Researcher: The target is an MmcQ/YjbR family DNA-binding protein from Mucilaginibacter.

Target sequence: MASPTMAFMQFIRGYLLPLPGVTESMHFEDPAFYVNGKMLAIVKVKDYMLSIHTIERDKWMTADPHTFFITPHFINYKYMLVRLETVSLADVKELIITAYVTRATKKLIKDYEEMKLNGDLNDKTDD

Starting minibinder: GEDLEDLLDDLEFMLYSKLPDEEVDEVIESLKSALKKAKKDEEAEEFIEKLLKRIKKIFEKYVGKGAAKQLAKQVKYQVEQFIFNQQ

Modeller: Every structure and binding change here comes from a computer model's assessment of each mutant's interface, not from measurement.

Researcher: The binder's Gln81, in helix 4, rests against the target's Gly37. What does Gln81→Tyr do?

Modeller: It ranks about the same, so the starting sequence remains the working design. The ring touches target Asn36 and Gly37, but binder Gln78 and Asn85 lose their hydrogen bonds there, perhaps cancelling any gain.

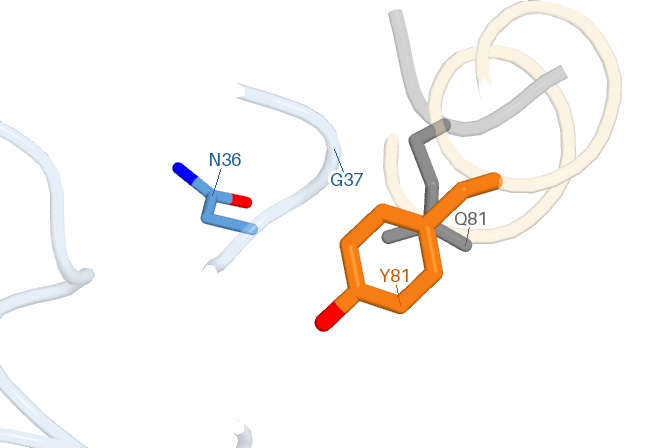
Gln81→Tyr, with the old side chain gray, the new one orange, and target Asn36 and Gly37 blue. Each close-up shows one of several predicted models, with close polar atoms joined by dashes; a bond that most other predictions lack is treated as absent in the text.

Researcher: What about Asp10→Trp/Gln74→Met?

Modeller: Asp10, in helix 1, forms a salt bridge with target Arg103 and hydrogen-bonds to Tyr79 and the Met39 backbone. Gln74, in helix 4, bonds to target Ser25 and touches Tyr34. The mutant ranks lower and cannot be placed reliably. Losing polar contacts probably matters, but either swap could be responsible.

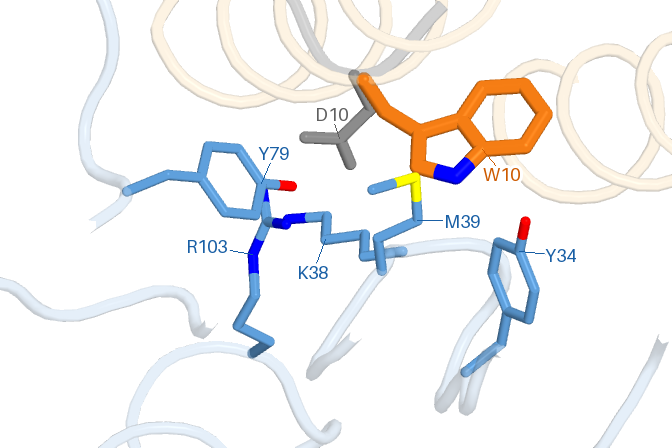
Asp10→Trp laid onto the earlier pose, near target Met39, Tyr79 and Arg103.

Researcher: Asp6, in helix 1, pairs with target Lys38. How does Asp6→Met fare?

Modeller: Predicted binding is weaker, and the binder's position becomes uncertain. Neutral methionine cannot form that salt bridge, which is the likely cost.

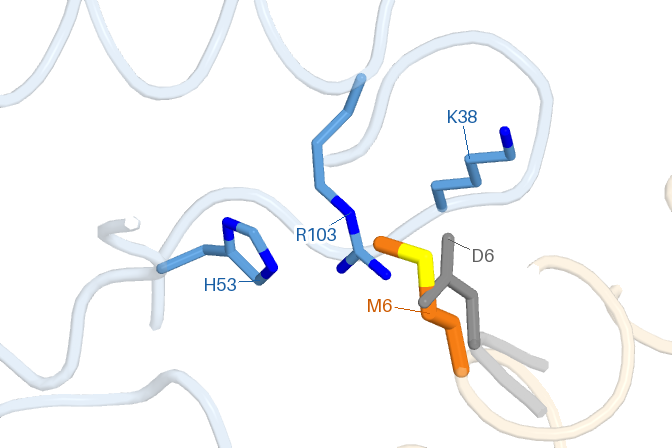
Asp6→Met beside target Lys38, His53 and Arg103.

Researcher: Phe13, also in helix 1, lies among target Met39, His73, Phe74, Tyr77 and Tyr79. And Phe13→Gln?

Modeller: Predicted affinity rises sharply, and this becomes the working design. The binder shifts. Gln13 still touches target Met39, Phe74 and Tyr79, adding a hydrogen bond to Ser51 and one from its own backbone to Lys44. The backbone of binder Tyr16 also bonds to that lysine. This largely aromatic pocket seems to reward a side chain that can satisfy its serine.

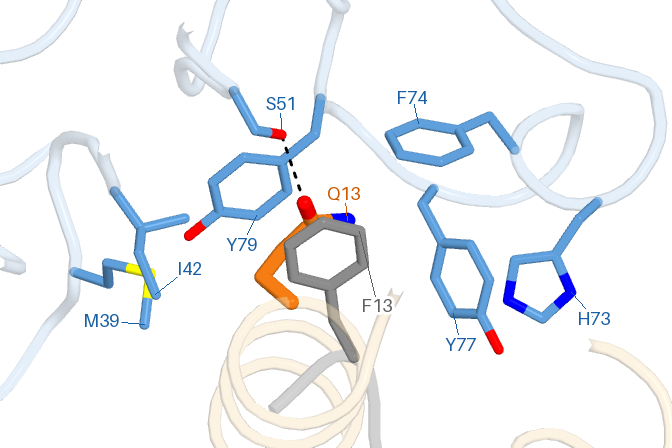
Phe13→Gln among target Met39, Ser51, Phe74 and Tyr79.

Researcher: Binder Gln74 now hydrogen-bonds to target His27 and the Met26 backbone. What if it changes along with the pocket residue, in Gln13→Phe/Gln74→Ser?

Modeller: The mutant ranks far lower, with no dependable placement. Phenylalanine cannot hydrogen-bond to target Ser51, a plausible cause, though this pair doesn't separate the swaps.

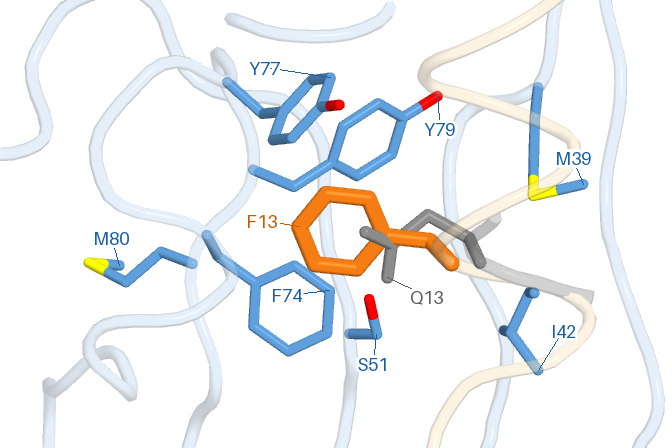
Gln13→Phe near target Ile42, Ser51, Phe74 and Tyr79.

Researcher: Binder Asp10 still holds target Arg103, and Ser17, in the loop after helix 1, bonds to target Asp47. What comes of Asp10→Phe/Ser17→Glu?

Modeller: Predicted binding is much weaker, and the new contacts are unclear. Phenylalanine gives up the salt bridge, while glutamate may repel Asp47; either could contribute.

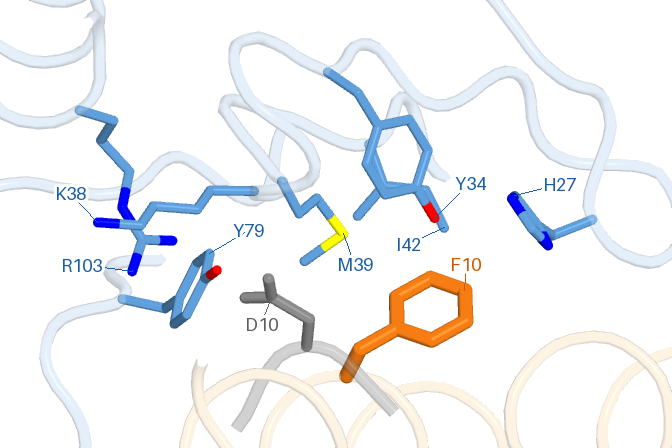
Asp10→Phe amid target Lys38, Met39, Tyr79 and Arg103.

Researcher: Lys18, in that binder loop, leans on target Phe28 and pairs with Asp30. How about Lys18→Ile?

Modeller: That is expected to hurt considerably. No clear arrangement emerges, possibly because short, uncharged isoleucine has nothing to offer Asp30.

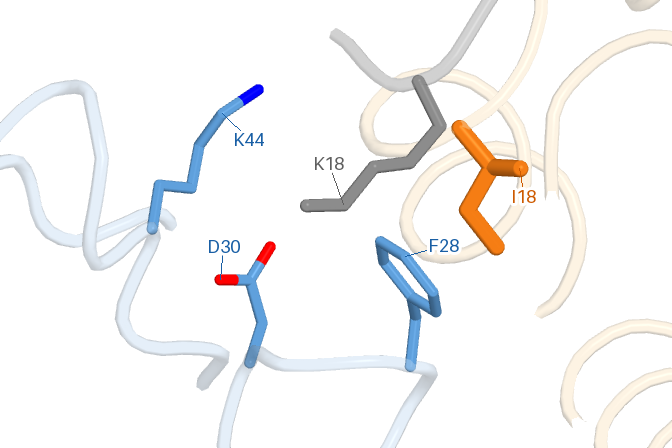
Lys18→Ile beside target Phe28, Asp30 and Lys44.

Researcher: Met14, in helix 1, touches target His27. What happens with Met14→Gln?

Modeller: The modelled interface deteriorates. Gln14 hydrogen-bonds to target Tyr34, but binder Asp6 loses its salt bridges to target Lys38 and Arg103, and binder Gln13 its bond to target Lys44. The new bond apparently cannot repay those losses.

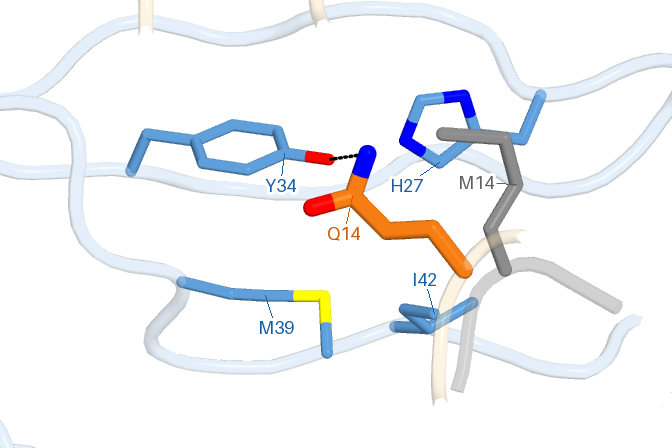
Met14→Gln near target His27, Tyr34, Met39 and Ile42.

Researcher: Asp9, in helix 1, sits against target Tyr77. And Asp9→Trp?

Modeller: Predicted affinity falls steeply. With no trustworthy structure, the reason is a guess: tryptophan may be too bulky here.

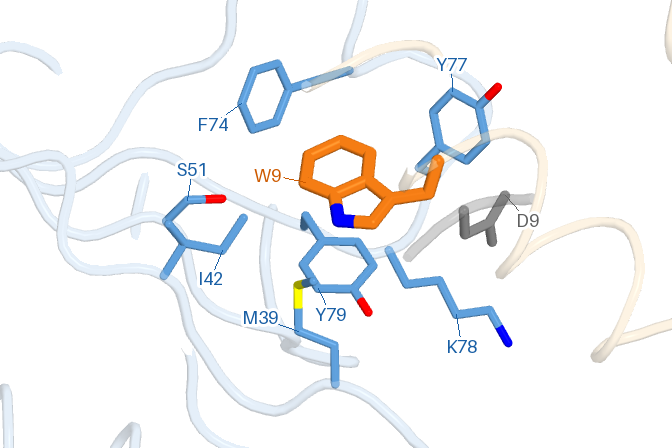
Asp9→Trp near target Phe74, Tyr77, Lys78 and Tyr79.

Researcher: What does Met14→Leu/Tyr16→Arg do?

Modeller: Met14 meets target His27, while Tyr16, in the binder's loop, lies against target Lys44, His73, Phe74 and Leu81. This mutant ranks far lower, and its docking is unresolved. Arginine may suit poorly a greasy patch beside a lysine, but leucine could share the blame.

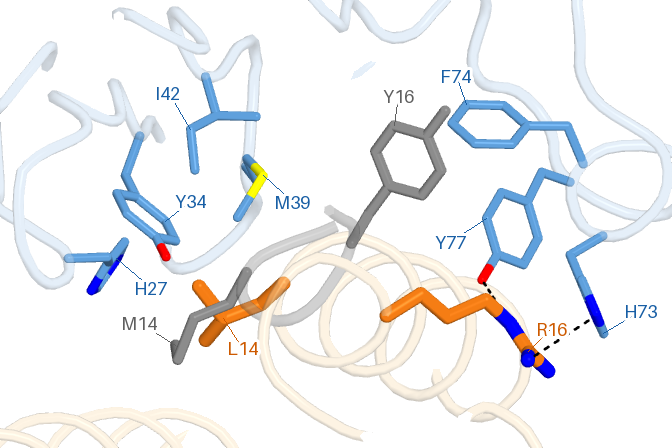
Met14→Leu/Tyr16→Arg with target His27, His73, Phe74 and Tyr77.

Researcher: Back at binder Lys18, which touches target Phe28 and Asp30, what about Lys18→Tyr?

Modeller: Predicted binding is far weaker. The ring lies against target His27 and Phe28, with hydrogen bonds to the His27 backbone and Asp30. Yet the salt bridge goes, as does binder Gln13's bond to target Lys44. As with isoleucine, the missing charge may matter most.

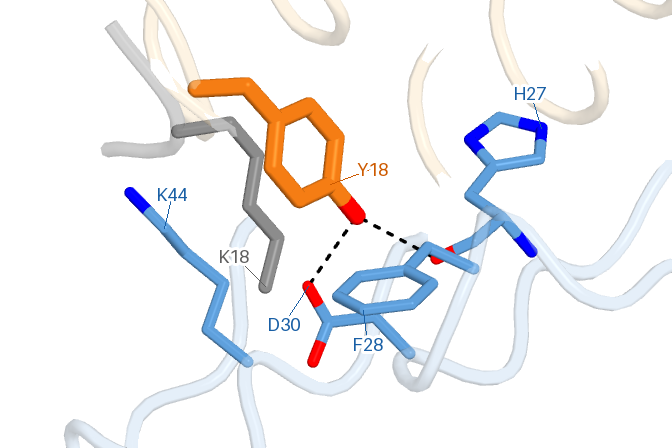
Lys18→Tyr beside target His27, Phe28, Asp30 and Lys44.

Researcher: In helix 1, Asp9 and Glu12 both touch target Tyr77, and Glu12 hydrogen-bonds to target His73. How does Asp9→Tyr/Glu12→Leu do?

Modeller: The modelled interface deteriorates badly, leaving the contacts uncertain. Another large ring at position 9 could be the trouble, though leucine's part is unknown.

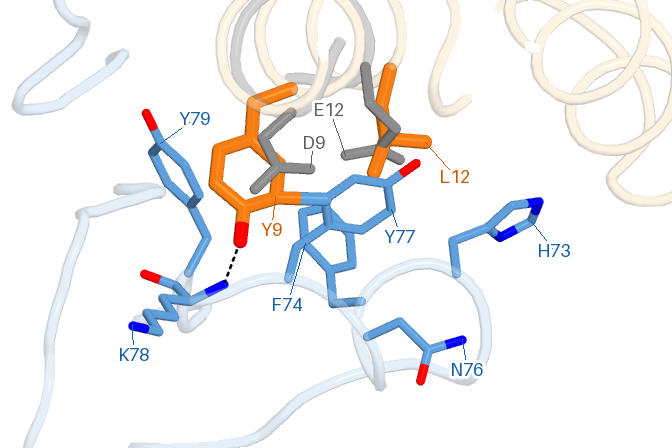
Asp9→Tyr/Glu12→Leu near target His73, Phe74 and Tyr77.

Researcher: And Asp9→Tyr/Asp25→Thr, changing that Tyr77 contact along with a helix 2 residue that bonds to target His73?

Modeller: It ranks much lower, without a reliable fit. Every aromatic swap at position 9 accompanies a large drop, suggesting crowding, although losing binder Asp25 could also count.

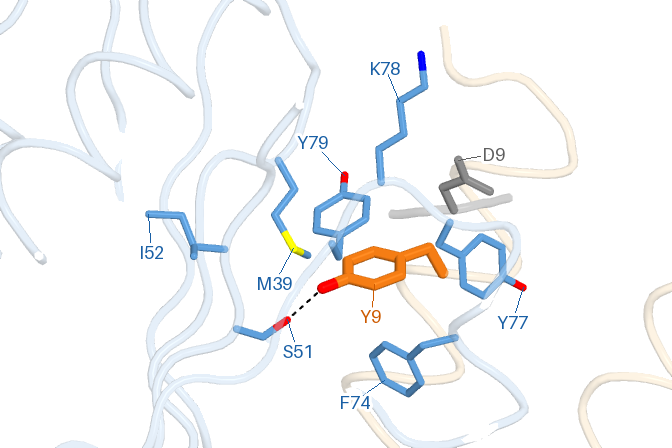
Asp9→Tyr among target Phe74, Tyr77, Lys78 and Tyr79.

Researcher: What about Glu12→Ser alone, given that glutamate's contacts with target His73 and Tyr77?

Modeller: Predicted binding is stronger, and Ser12 joins Gln13 in the working design. Serine still touches Tyr77, while both it and binder Tyr16 lose touch with His73. A smaller side chain might ease the fit, but the contacts don't explain the gain.

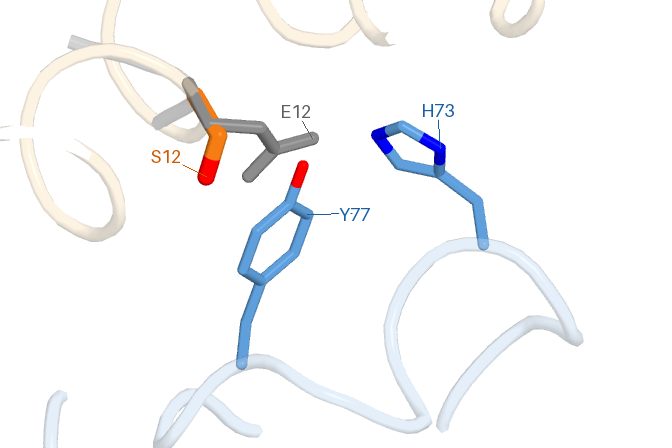
Glu12→Ser beside target His73 and Tyr77.

Researcher: Binder Gln13 still bonds to target Ser51 and Lys44, and binder Met14 meets target His27. What follows from Gln13→Phe/Met14→Leu?

Modeller: A large fall in predicted affinity. Phe13 occupies the pocket without either hydrogen bond, and Leu14 touches His27, bonding to it through its own backbone. Binder Tyr16 loses target Lys44 and Leu81. The disrupted polar network is a likely cause, though the swaps aren't separated.

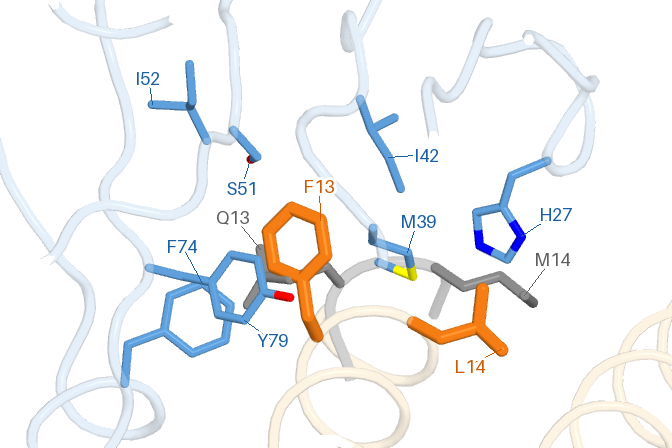
Gln13→Phe/Met14→Leu with target His27, Met39, Ser51 and Phe74.

Researcher: And Gln13→Phe by itself, in that same pocket?

Modeller: It ranks far lower, with no settled binding position. This swap alone suffices for a large loss, supporting the idea that glutamine's hydrogen bonding matters.

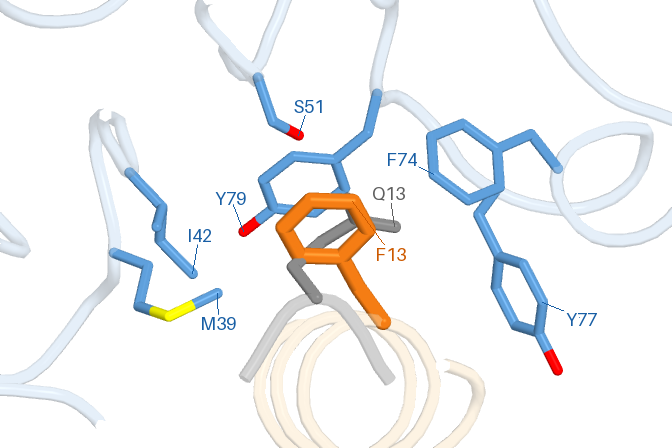
Gln13→Phe among target Met39, Ser51, Phe74 and Tyr79.

Researcher: In helix 4, Gln74 bonds to target Met26 and His27, while Gln78 only grazes target Tyr34 and Gly37. How about Gln74→Ser/Gln78→Met?

Modeller: The modelled interface improves, and both swaps enter the working design. Ser74 keeps a hydrogen bond to His27, and Met78 just brushes His27 and Tyr34. Binder Met14's backbone gains a bond to target Lys44, and binder Gln70 reaches target Phe28. The binder may settle more snugly, but neither swap can take sole credit.

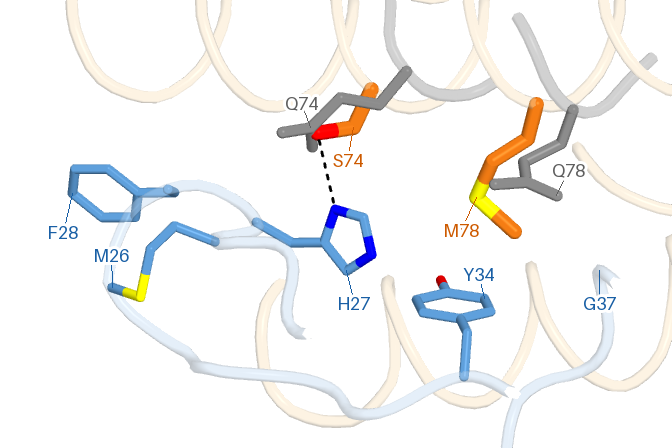
Gln74→Ser/Gln78→Met near target Met26, His27, Phe28 and Tyr34.

Researcher: Binder Lys18 now forms salt bridges with target Glu29 and Asp30. What does Lys18→Tyr do here?

Modeller: It is expected to hurt greatly. Tyrosine again meets target His27, Phe28 and Asp30, but the salt bridges vanish, along with the backbone bonds from binder Gln13, Met14 and Tyr16 to target Lys44. This acidic spot seems to prefer a positive charge.

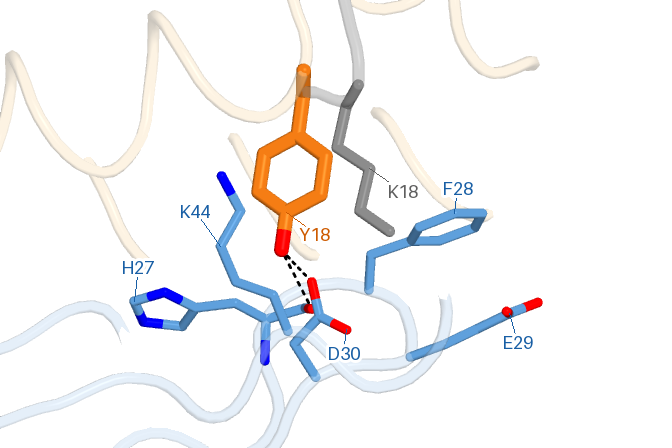
Lys18→Tyr with target His27, Phe28, Glu29, Asp30 and Lys44.

Researcher: Which design ranks highest overall?

Modeller: The one carrying Glu12→Ser/Phe13→Gln/Gln74→Ser/Gln78→Met, which ranks far above the start and has a confidently predicted interface.

Final sequence: GEDLEDLLDDLSQMLYSKLPDEEVDEVIESLKSALKKAKKDEEAEEFIEKLLKRIKKIFEKYVGKGAAKQLAKSVKYMVEQFIFNQQ

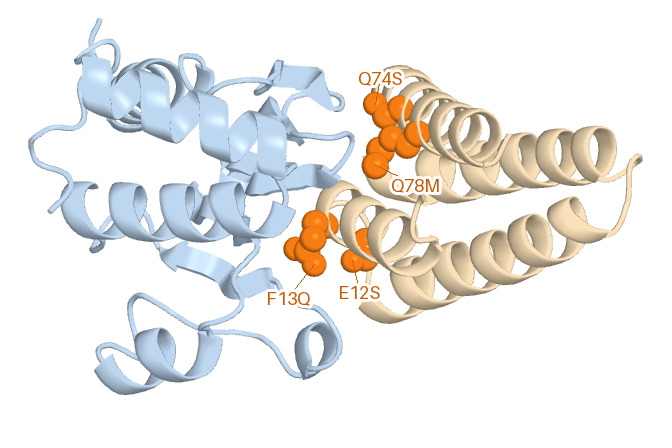
The final complex, with the target pale blue, the binder pale orange and the changed side chains as orange spheres.

Researcher: What does this target want from a binder?

Modeller: The predictions favor an interface carried by helix 1 and its following loop. The clearest preferences are glutamine at 13, reaching target Ser51, and lysine at 18, facing target Glu29 and Asp30. Binder Asp6 and Asp10 complement the target's basic Lys38 and Arg103 patch, and binder Tyr16 covers target Phe74 and Leu81, though the evidence for positions 10 and 16 comes from paired swaps. Serine is favored at 12 and methionine at 14, as is Ser74, beside target His27, together with Met78.

The predictions disfavor large rings at 9, phenylalanine at 13, losing the charge at 6 or 18, and disturbing the binder's backbone bonds to target Lys44. Even beside the target's aromatic residues, they favor well-matched hydrogen bonds and charges over added hydrophobic bulk.